Side chains at the interface between a nanobody and an Xre family regulator

The target was an Xre family transcriptional regulator from Monoglobus pectinilyticus, possibly just one domain of it. The site was mostly helical, centered on a stretch that offers both charged and hydrophobic side chains. All structures and binding effects described here were computed, and none was measured.

Target sequence: MINKNNQQIIKTVLSEILLSKRKEYKLTQEAMAHKCHITCRSYVNLENAVSIPSTPTFINILIICDIDPGEFIKKLKNAGDYT

Starting binder, a 126-residue nanobody numbered sequentially along its chain: QVQLVESGGGLVQAGGSLRLSCAVSGRTGGILGMGWFRQAPGKEREFVATISRVLGRKLYADSVKGRFTISRDTAKNMVFLQMNSLKIEDTALYYCAVSRVPVTDDEDPVEAMNYWGQGTQVTVSS

In the starting model, the binder's CDR2 loop gathered around target Glu16, with hydrogen bonds from Ser52 and the backbone of Arg53, Val54 and Leu55. CDR3 reached target Leu19, Arg22, Lys23, Glu47 and Asn48, while CDR1 touched target Thr12. Each variant was built on the best design so far, the baseline, and compared with it.

The first variant put aspartate in place of Val54 in CDR2 and glutamate in place of Asp106 in CDR3. Val54 had rested against target Thr12, Val13 and Glu16, and Asp106 had formed salt bridges with target Arg22 and Lys23. The binder's predicted hold loosened, and no reliable pose emerged. An acid beside target Glu16 may have been repelled, though either replacement could have been responsible.

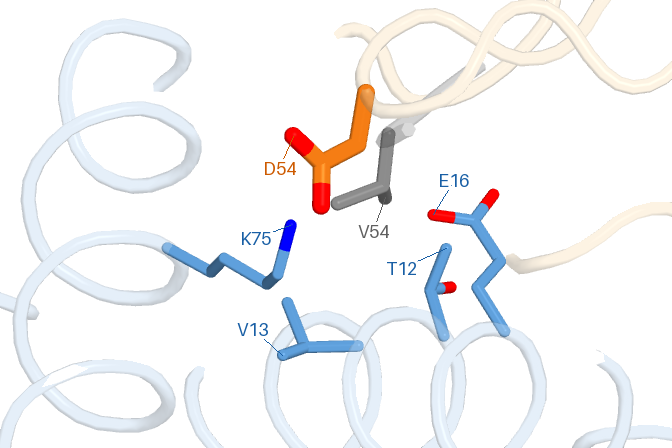
Aspartate in place of Val54 near target Thr12, Val13, Glu16 and Lys75, with the old side chain gray, the new one orange and target residues blue. Dashes in these pictures mark polar contacts in a single prediction; the text goes by what most predictions agree on, which may be fewer bonds.

Next came phenylalanine in place of Leu32, which lay against target Thr12, and proline in place of Asp105, which paired with target Lys23. Modeled binding was reduced, with no dependable placement on the target. Added bulk in CDR1 and a lost salt bridge in CDR3 were both plausible causes.

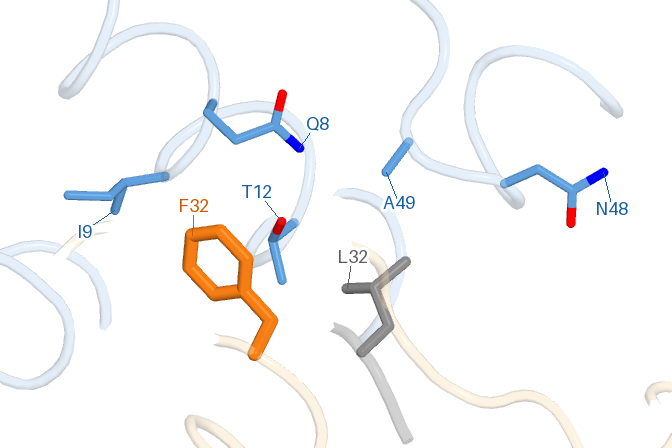
Phenylalanine in place of Leu32, with target Gln8, Ile9, Thr12, Asn48 and Ala49.

Tyrosine was tried in place of Ser52, a hydrogen-bond partner of target Glu16. Binding dropped, per the model, and the pose became uncertain. Tyrosine keeps a hydroxyl but carries it much farther from the backbone, probably too far for this spot.

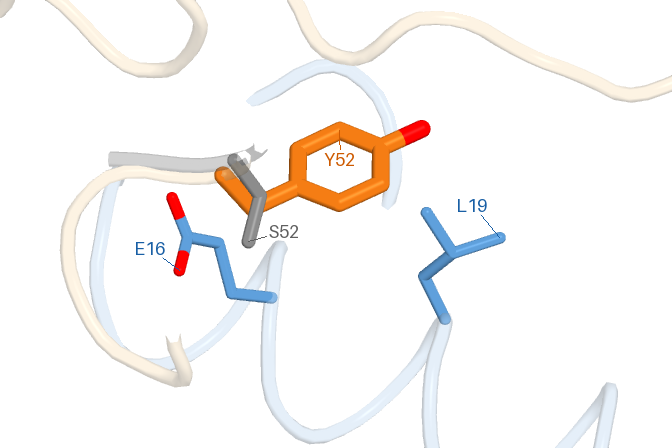
Tyrosine in place of Ser52, with target Glu16 and Leu19.

Serine then went in place of Val103, a CDR3 residue that only grazed target Leu19. Predicted affinity was compromised, and the complex could not be modeled with confidence. So faint a contact did not explain the loss.

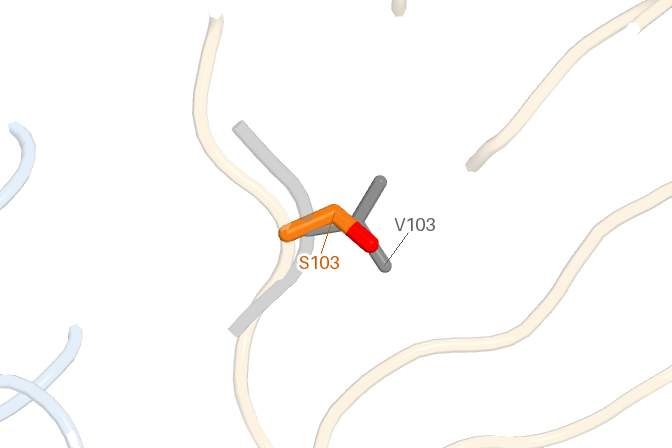
Serine in place of Val103, overlaid on the baseline pose, with no target residue near enough to draw.

Pro102 in CDR3 sat against target Glu47 and Asn48. With serine in its place, the computed hold weakened and no convincing pose remained. The proline ring may have supplied both a packing surface and stiffness for the loop.

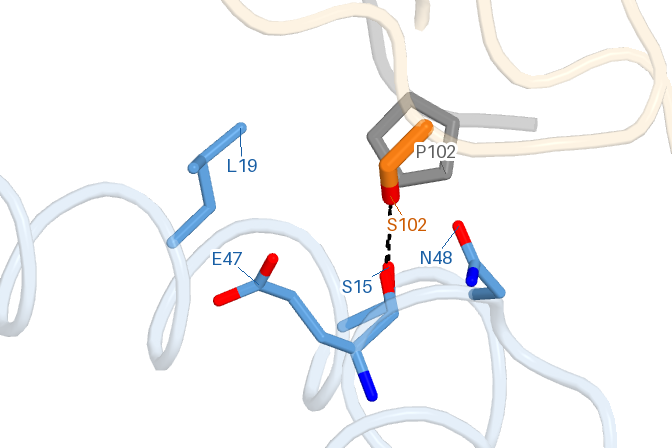
Serine in place of Pro102, with target Ser15, Leu19, Glu47 and Asn48.

Another variant had arginine in place of Ser52, again altering the residue hydrogen-bonded to target Glu16. Expected binding was reduced, and the model settled on no clear arrangement. Arginine complements glutamate in charge but, like tyrosine, was probably too large here.

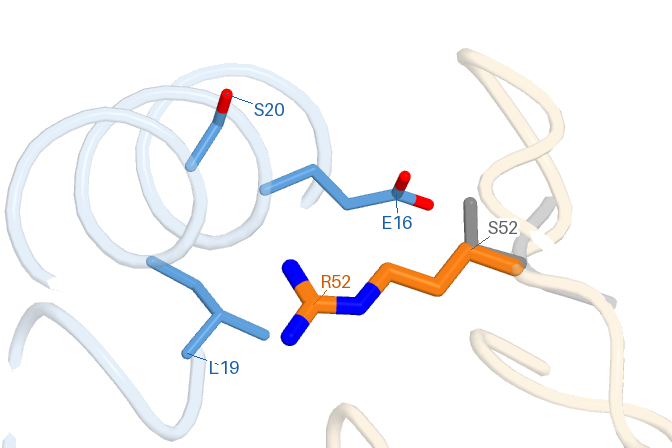
Arginine in place of Ser52, overlaid on the baseline pose, with target Glu16, Leu19 and Ser20.

Proline was tried in place of Gly30, a CDR1 residue that brushed target Gln8. Predicted binding fell, without a trustworthy pose. Proline restricts the backbone and removes its amide hydrogen, which may have disturbed the loop's shape.

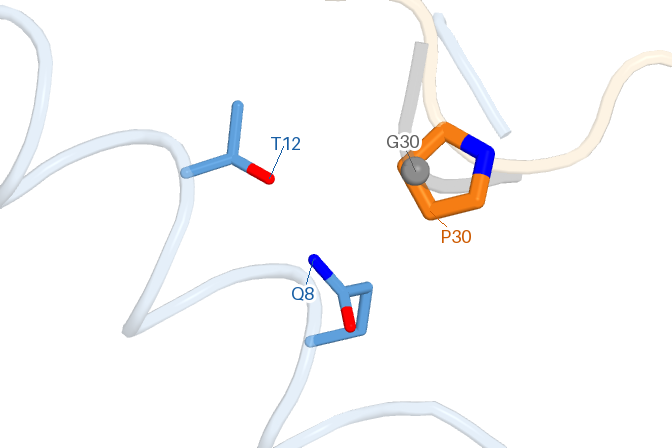
Proline in place of Gly30, with target Gln8 and Thr12.

Lysine went in place of Val54, the residue nestled against target Thr12, Val13 and Glu16. Modeled affinity was compromised, and the binder's position was unresolved. Variants with either charge here had now fared badly, suggesting that this patch suited a compact hydrophobic side chain.

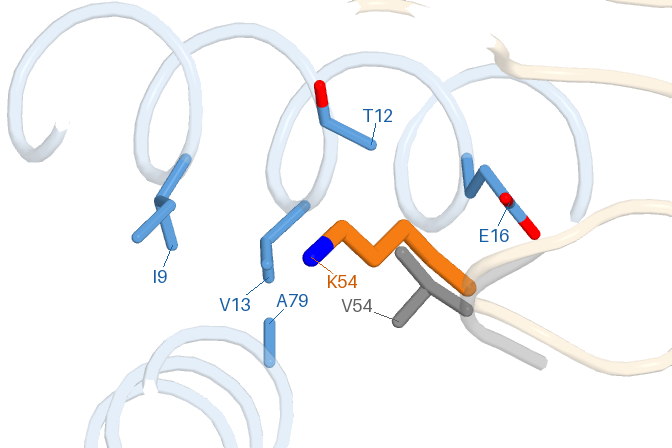
Lysine in place of Val54, overlaid on the baseline pose, with target Ile9, Thr12, Val13, Glu16 and Ala79.

Arg57 in CDR2 made only glancing contact with target Leu19. With tryptophan in its place, the predicted hold loosened and no firm pose was found. The rigid ring may have fitted less easily than a flexible chain, but the contacts gave no clear reason.

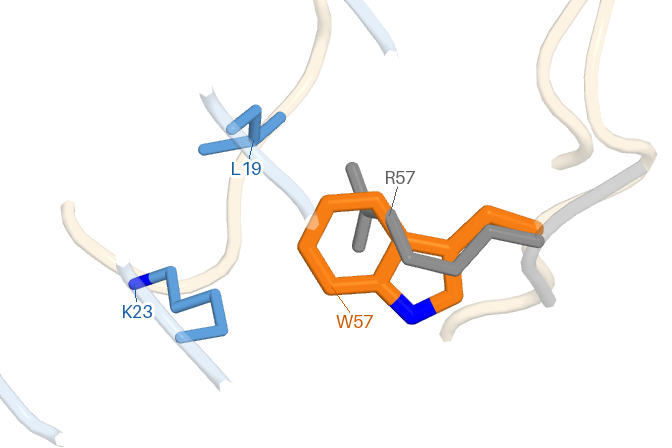
Tryptophan in place of Arg57, with target Leu19 and Lys23.

Serine went in place of Leu32, the CDR1 residue leaning on target Thr12. Modeled binding was enhanced, and this variant became the baseline. Ser32 packed against target Glu16 and hydrogen-bonded to it. The binder's Pro102 gained contact with target Ser15 and Glu16 and left Asn48, while its Val54 stopped packing against target Thr12. A small polar residue apparently let the binder settle differently while giving the glutamate another partner.

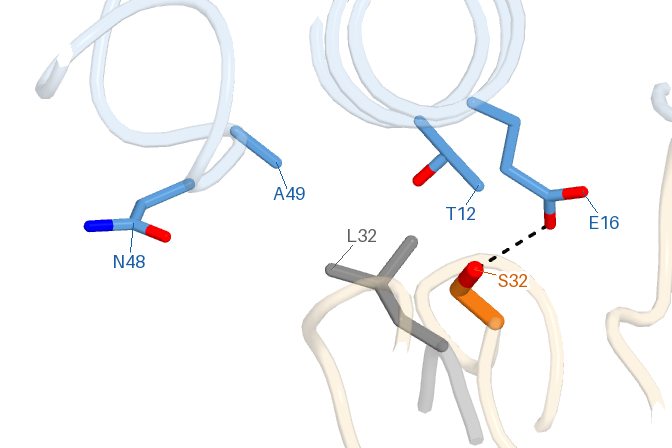
Serine in place of Leu32, with target Thr12, Glu16, Asn48 and Ala49.

On this baseline, asparagine was tried in place of Gly30, which now skimmed target Gln8 and Thr12. Binding held steady, per the model, so Gly30 stayed. Asn30 packed against target Gln8, but this peripheral contact seemed to add little.

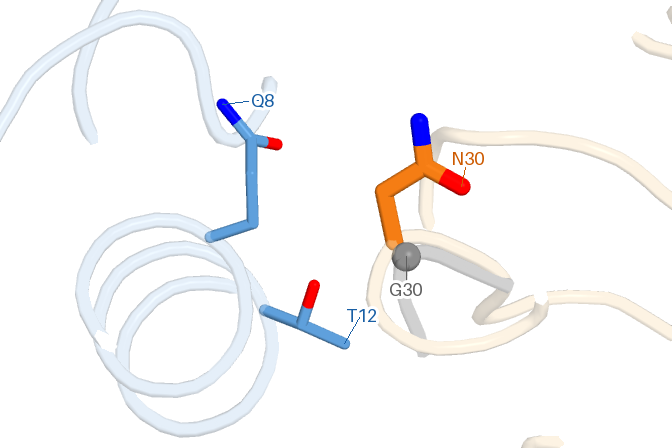
Asparagine in place of Gly30, with target Gln8 and Thr12.

Serine in place of Gly30 changed the same light contact with target Gln8 and Thr12. Predicted affinity was essentially unaltered, and the baseline stood. Ser30 also lay against target Gln8. The position appeared to accept small polar side chains without rewarding them.

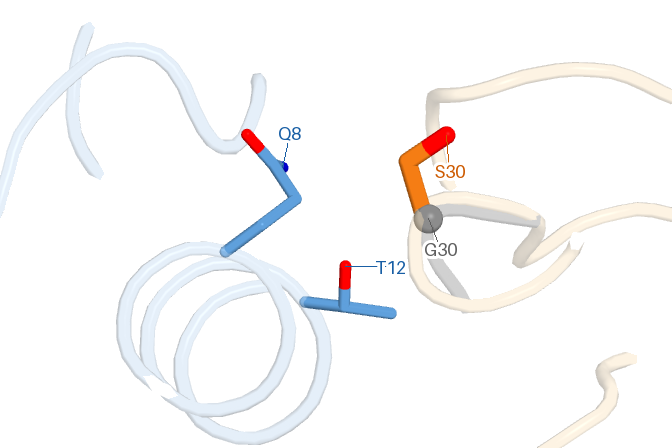
Serine in place of Gly30, with target Gln8 and Thr12.

Thr104 in CDR3 packed against target Leu19. With serine in its place, the computed hold tightened, and the replacement was carried forward. Ser104 touched the same leucine, so the contacts did not account for the gain. Losing a methyl group may have eased the loop's fit.

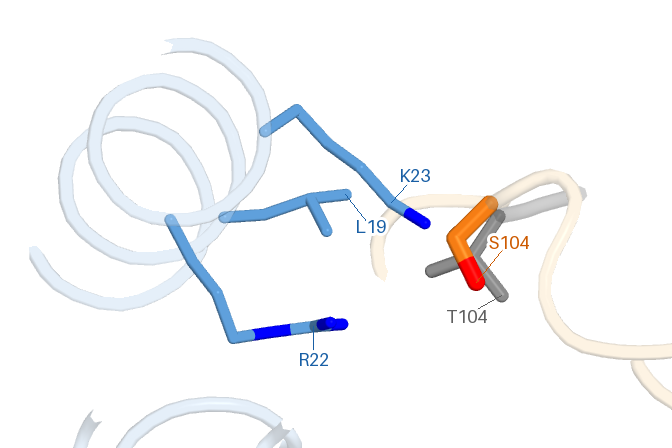
Serine in place of Thr104, with target Leu19, Arg22 and Lys23.

The next variant combined threonine in place of Ser52, which bonded to target Glu16, with arginine in place of Val101, a CDR3 residue resting on target Asn48. Expected binding was enhanced, and both replacements joined the baseline. Thr52 kept the hydrogen bond and added packing against the glutamate, while Arg101 still lay on target Asn48. Threonine keeps its hydroxyl near the backbone, unlike tyrosine, which may be why it fitted. Neither replacement was tried alone, so the credit could not be divided.

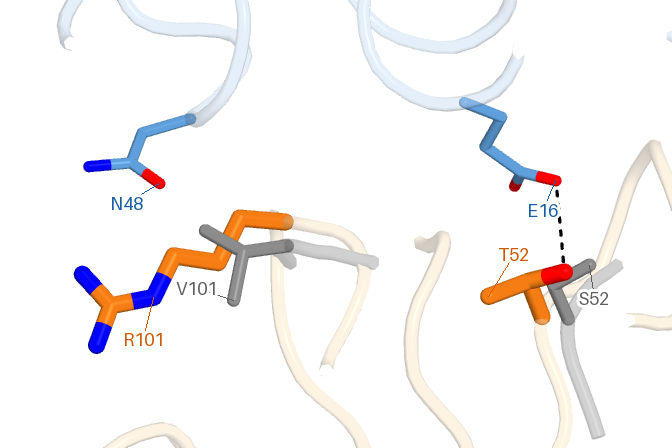
Threonine in place of Ser52 and arginine in place of Val101, with target Glu16 and Asn48.

Threonine was tried in place of Lys58 in CDR2, along with tyrosine in place of Glu107 in CDR3. Neither original residue had a lasting contact with the target. Modeled binding held steady, and neither replacement was kept. Tyr107 hydrogen-bonded to target Gln29 and the binder's Arg57 packed against target Leu19, while Thr58 found no partner. A hydrogen bond at the rim may gain little because water competes for it.

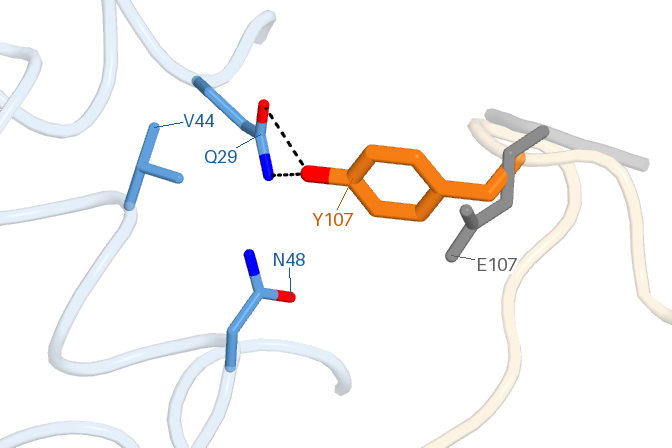
Tyrosine in place of Glu107, with target Gln29, Val44 and Asn48.

Phenylalanine then went in place of Gly29, a CDR1 residue that lightly touched target Asn5, Gln8, Ile9 and Thr12. Predicted affinity was about the same, and the glycine was retained. The ring packed against target Asn5, a polar residue that probably offered it little hydrophobic surface.

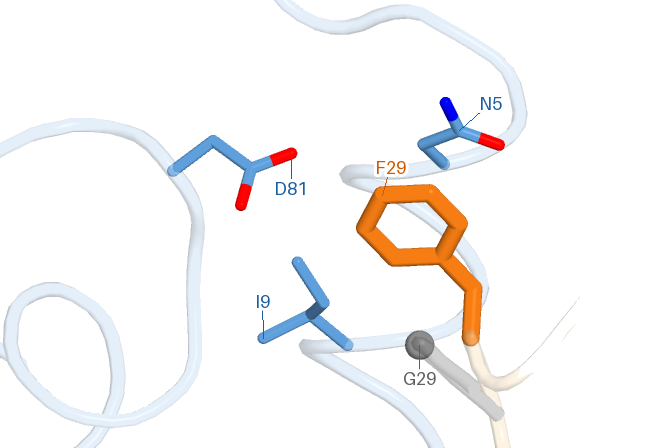
Phenylalanine in place of Gly29, with target Asn5, Ile9 and Asp81.

The binder's Ser32 both touched and hydrogen-bonded to target Glu16. With alanine in its place, the predicted hold loosened, so the serine stayed. Ala32 only grazed target Thr12 and Glu16. Because alanine is serine without the hydroxyl, this suggested that the hydrogen bond mattered and small size alone was not enough.

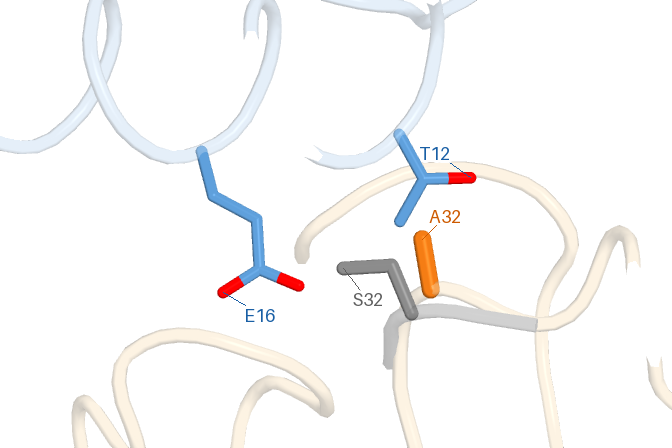
Alanine in place of Ser32, with target Thr12 and Glu16.

Tyrosine in place of Glu107 returned, now with isoleucine in place of Ala112. Neither original CDR3 residue consistently touched the target. Modeled binding was maintained, and the baseline did not change. Tyr107 again bonded to target Gln29, while Ile112 made no steady contact. In both pairings, that extra bond came with no evident benefit.

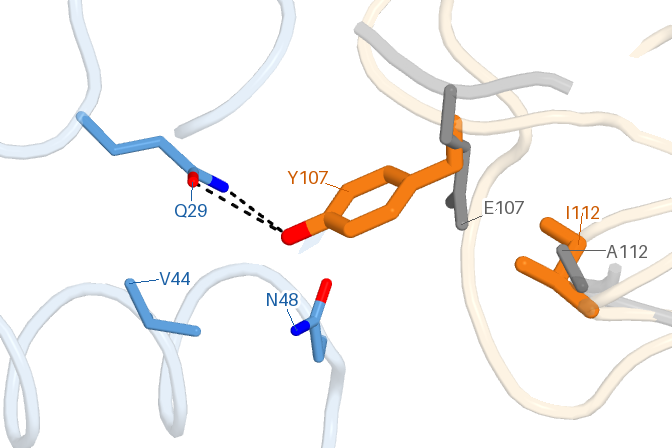
Tyrosine in place of Glu107 and isoleucine in place of Ala112, with target Gln29, Val44 and Asn48.

Serine was tried again in place of Pro102, which by now packed against target Ser15, Glu16 and Leu19. Binding dropped sharply, per the model, and the proline was kept. Ser102 barely reached those three residues. The same replacement had now cost predicted binding on two baselines, consistent with the ring filling space against the helix and bracing CDR3.

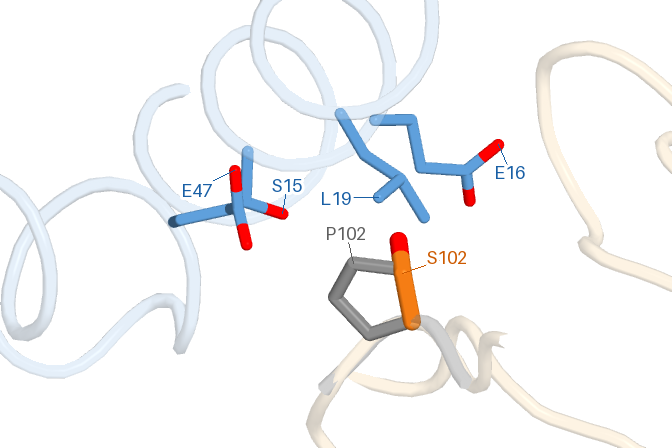
Serine in place of Pro102, with target Ser15, Glu16, Leu19 and Glu47.

The best design overall carried serine in place of Leu32, threonine in place of Ser52, arginine in place of Val101 and serine in place of Thr104. Its predicted binding was far better than that of the starting nanobody, although confidence in its modeled interface was only moderate.

Final sequence: QVQLVESGGGLVQAGGSLRLSCAVSGRTGGISGMGWFRQAPGKEREFVATITRVLGRKLYADSVKGRFTISRDTAKNMVFLQMNSLKIEDTALYYCAVSRRPVSDDEDPVEAMNYWGQGTQVTVSS

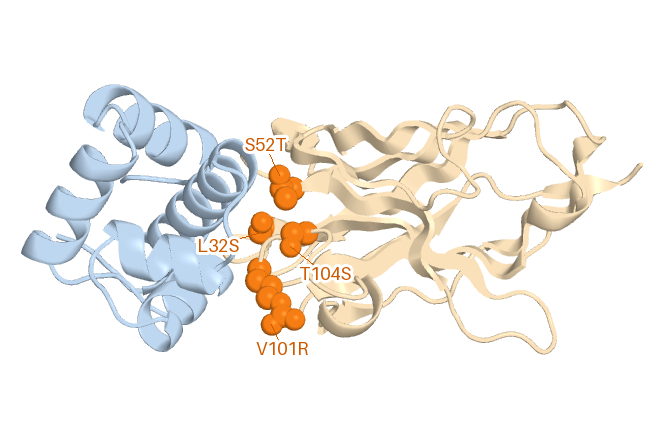
The final complex, with the target pale blue, the binder pale orange and the side chains that differ from the start as orange spheres.

For this target, the predictions favored surrounding its Glu16 with short hydroxyl side chains at binder positions 32 and 52, backed by hydrogen bonds from the CDR2 backbone. They favored keeping hydrophobic Val54 against target Val13, Glu16 and Lys75, where the binder's Leu55 also packed on the latter two. In CDR3, they favored proline at 102 against target Ser15, Glu16 and Leu19, and serine at 104 beside that leucine. The binder's Asp105 and Asp106 supplied salt bridges to the target's basic Arg22 and Lys23 patch, though neither was replaced alone and Asp106 also lay near the like-charged target Glu47.

The models argued against large side chains at binder position 52, leucine or alanine at 32, a charge at 54, proline at 30, tryptophan at 57 and serine at 102 or 103. Extra contacts with target Asn5, Gln8 or Gln29 brought no clear predicted gain, so the fit around target Glu16 and Leu19 appeared to matter most.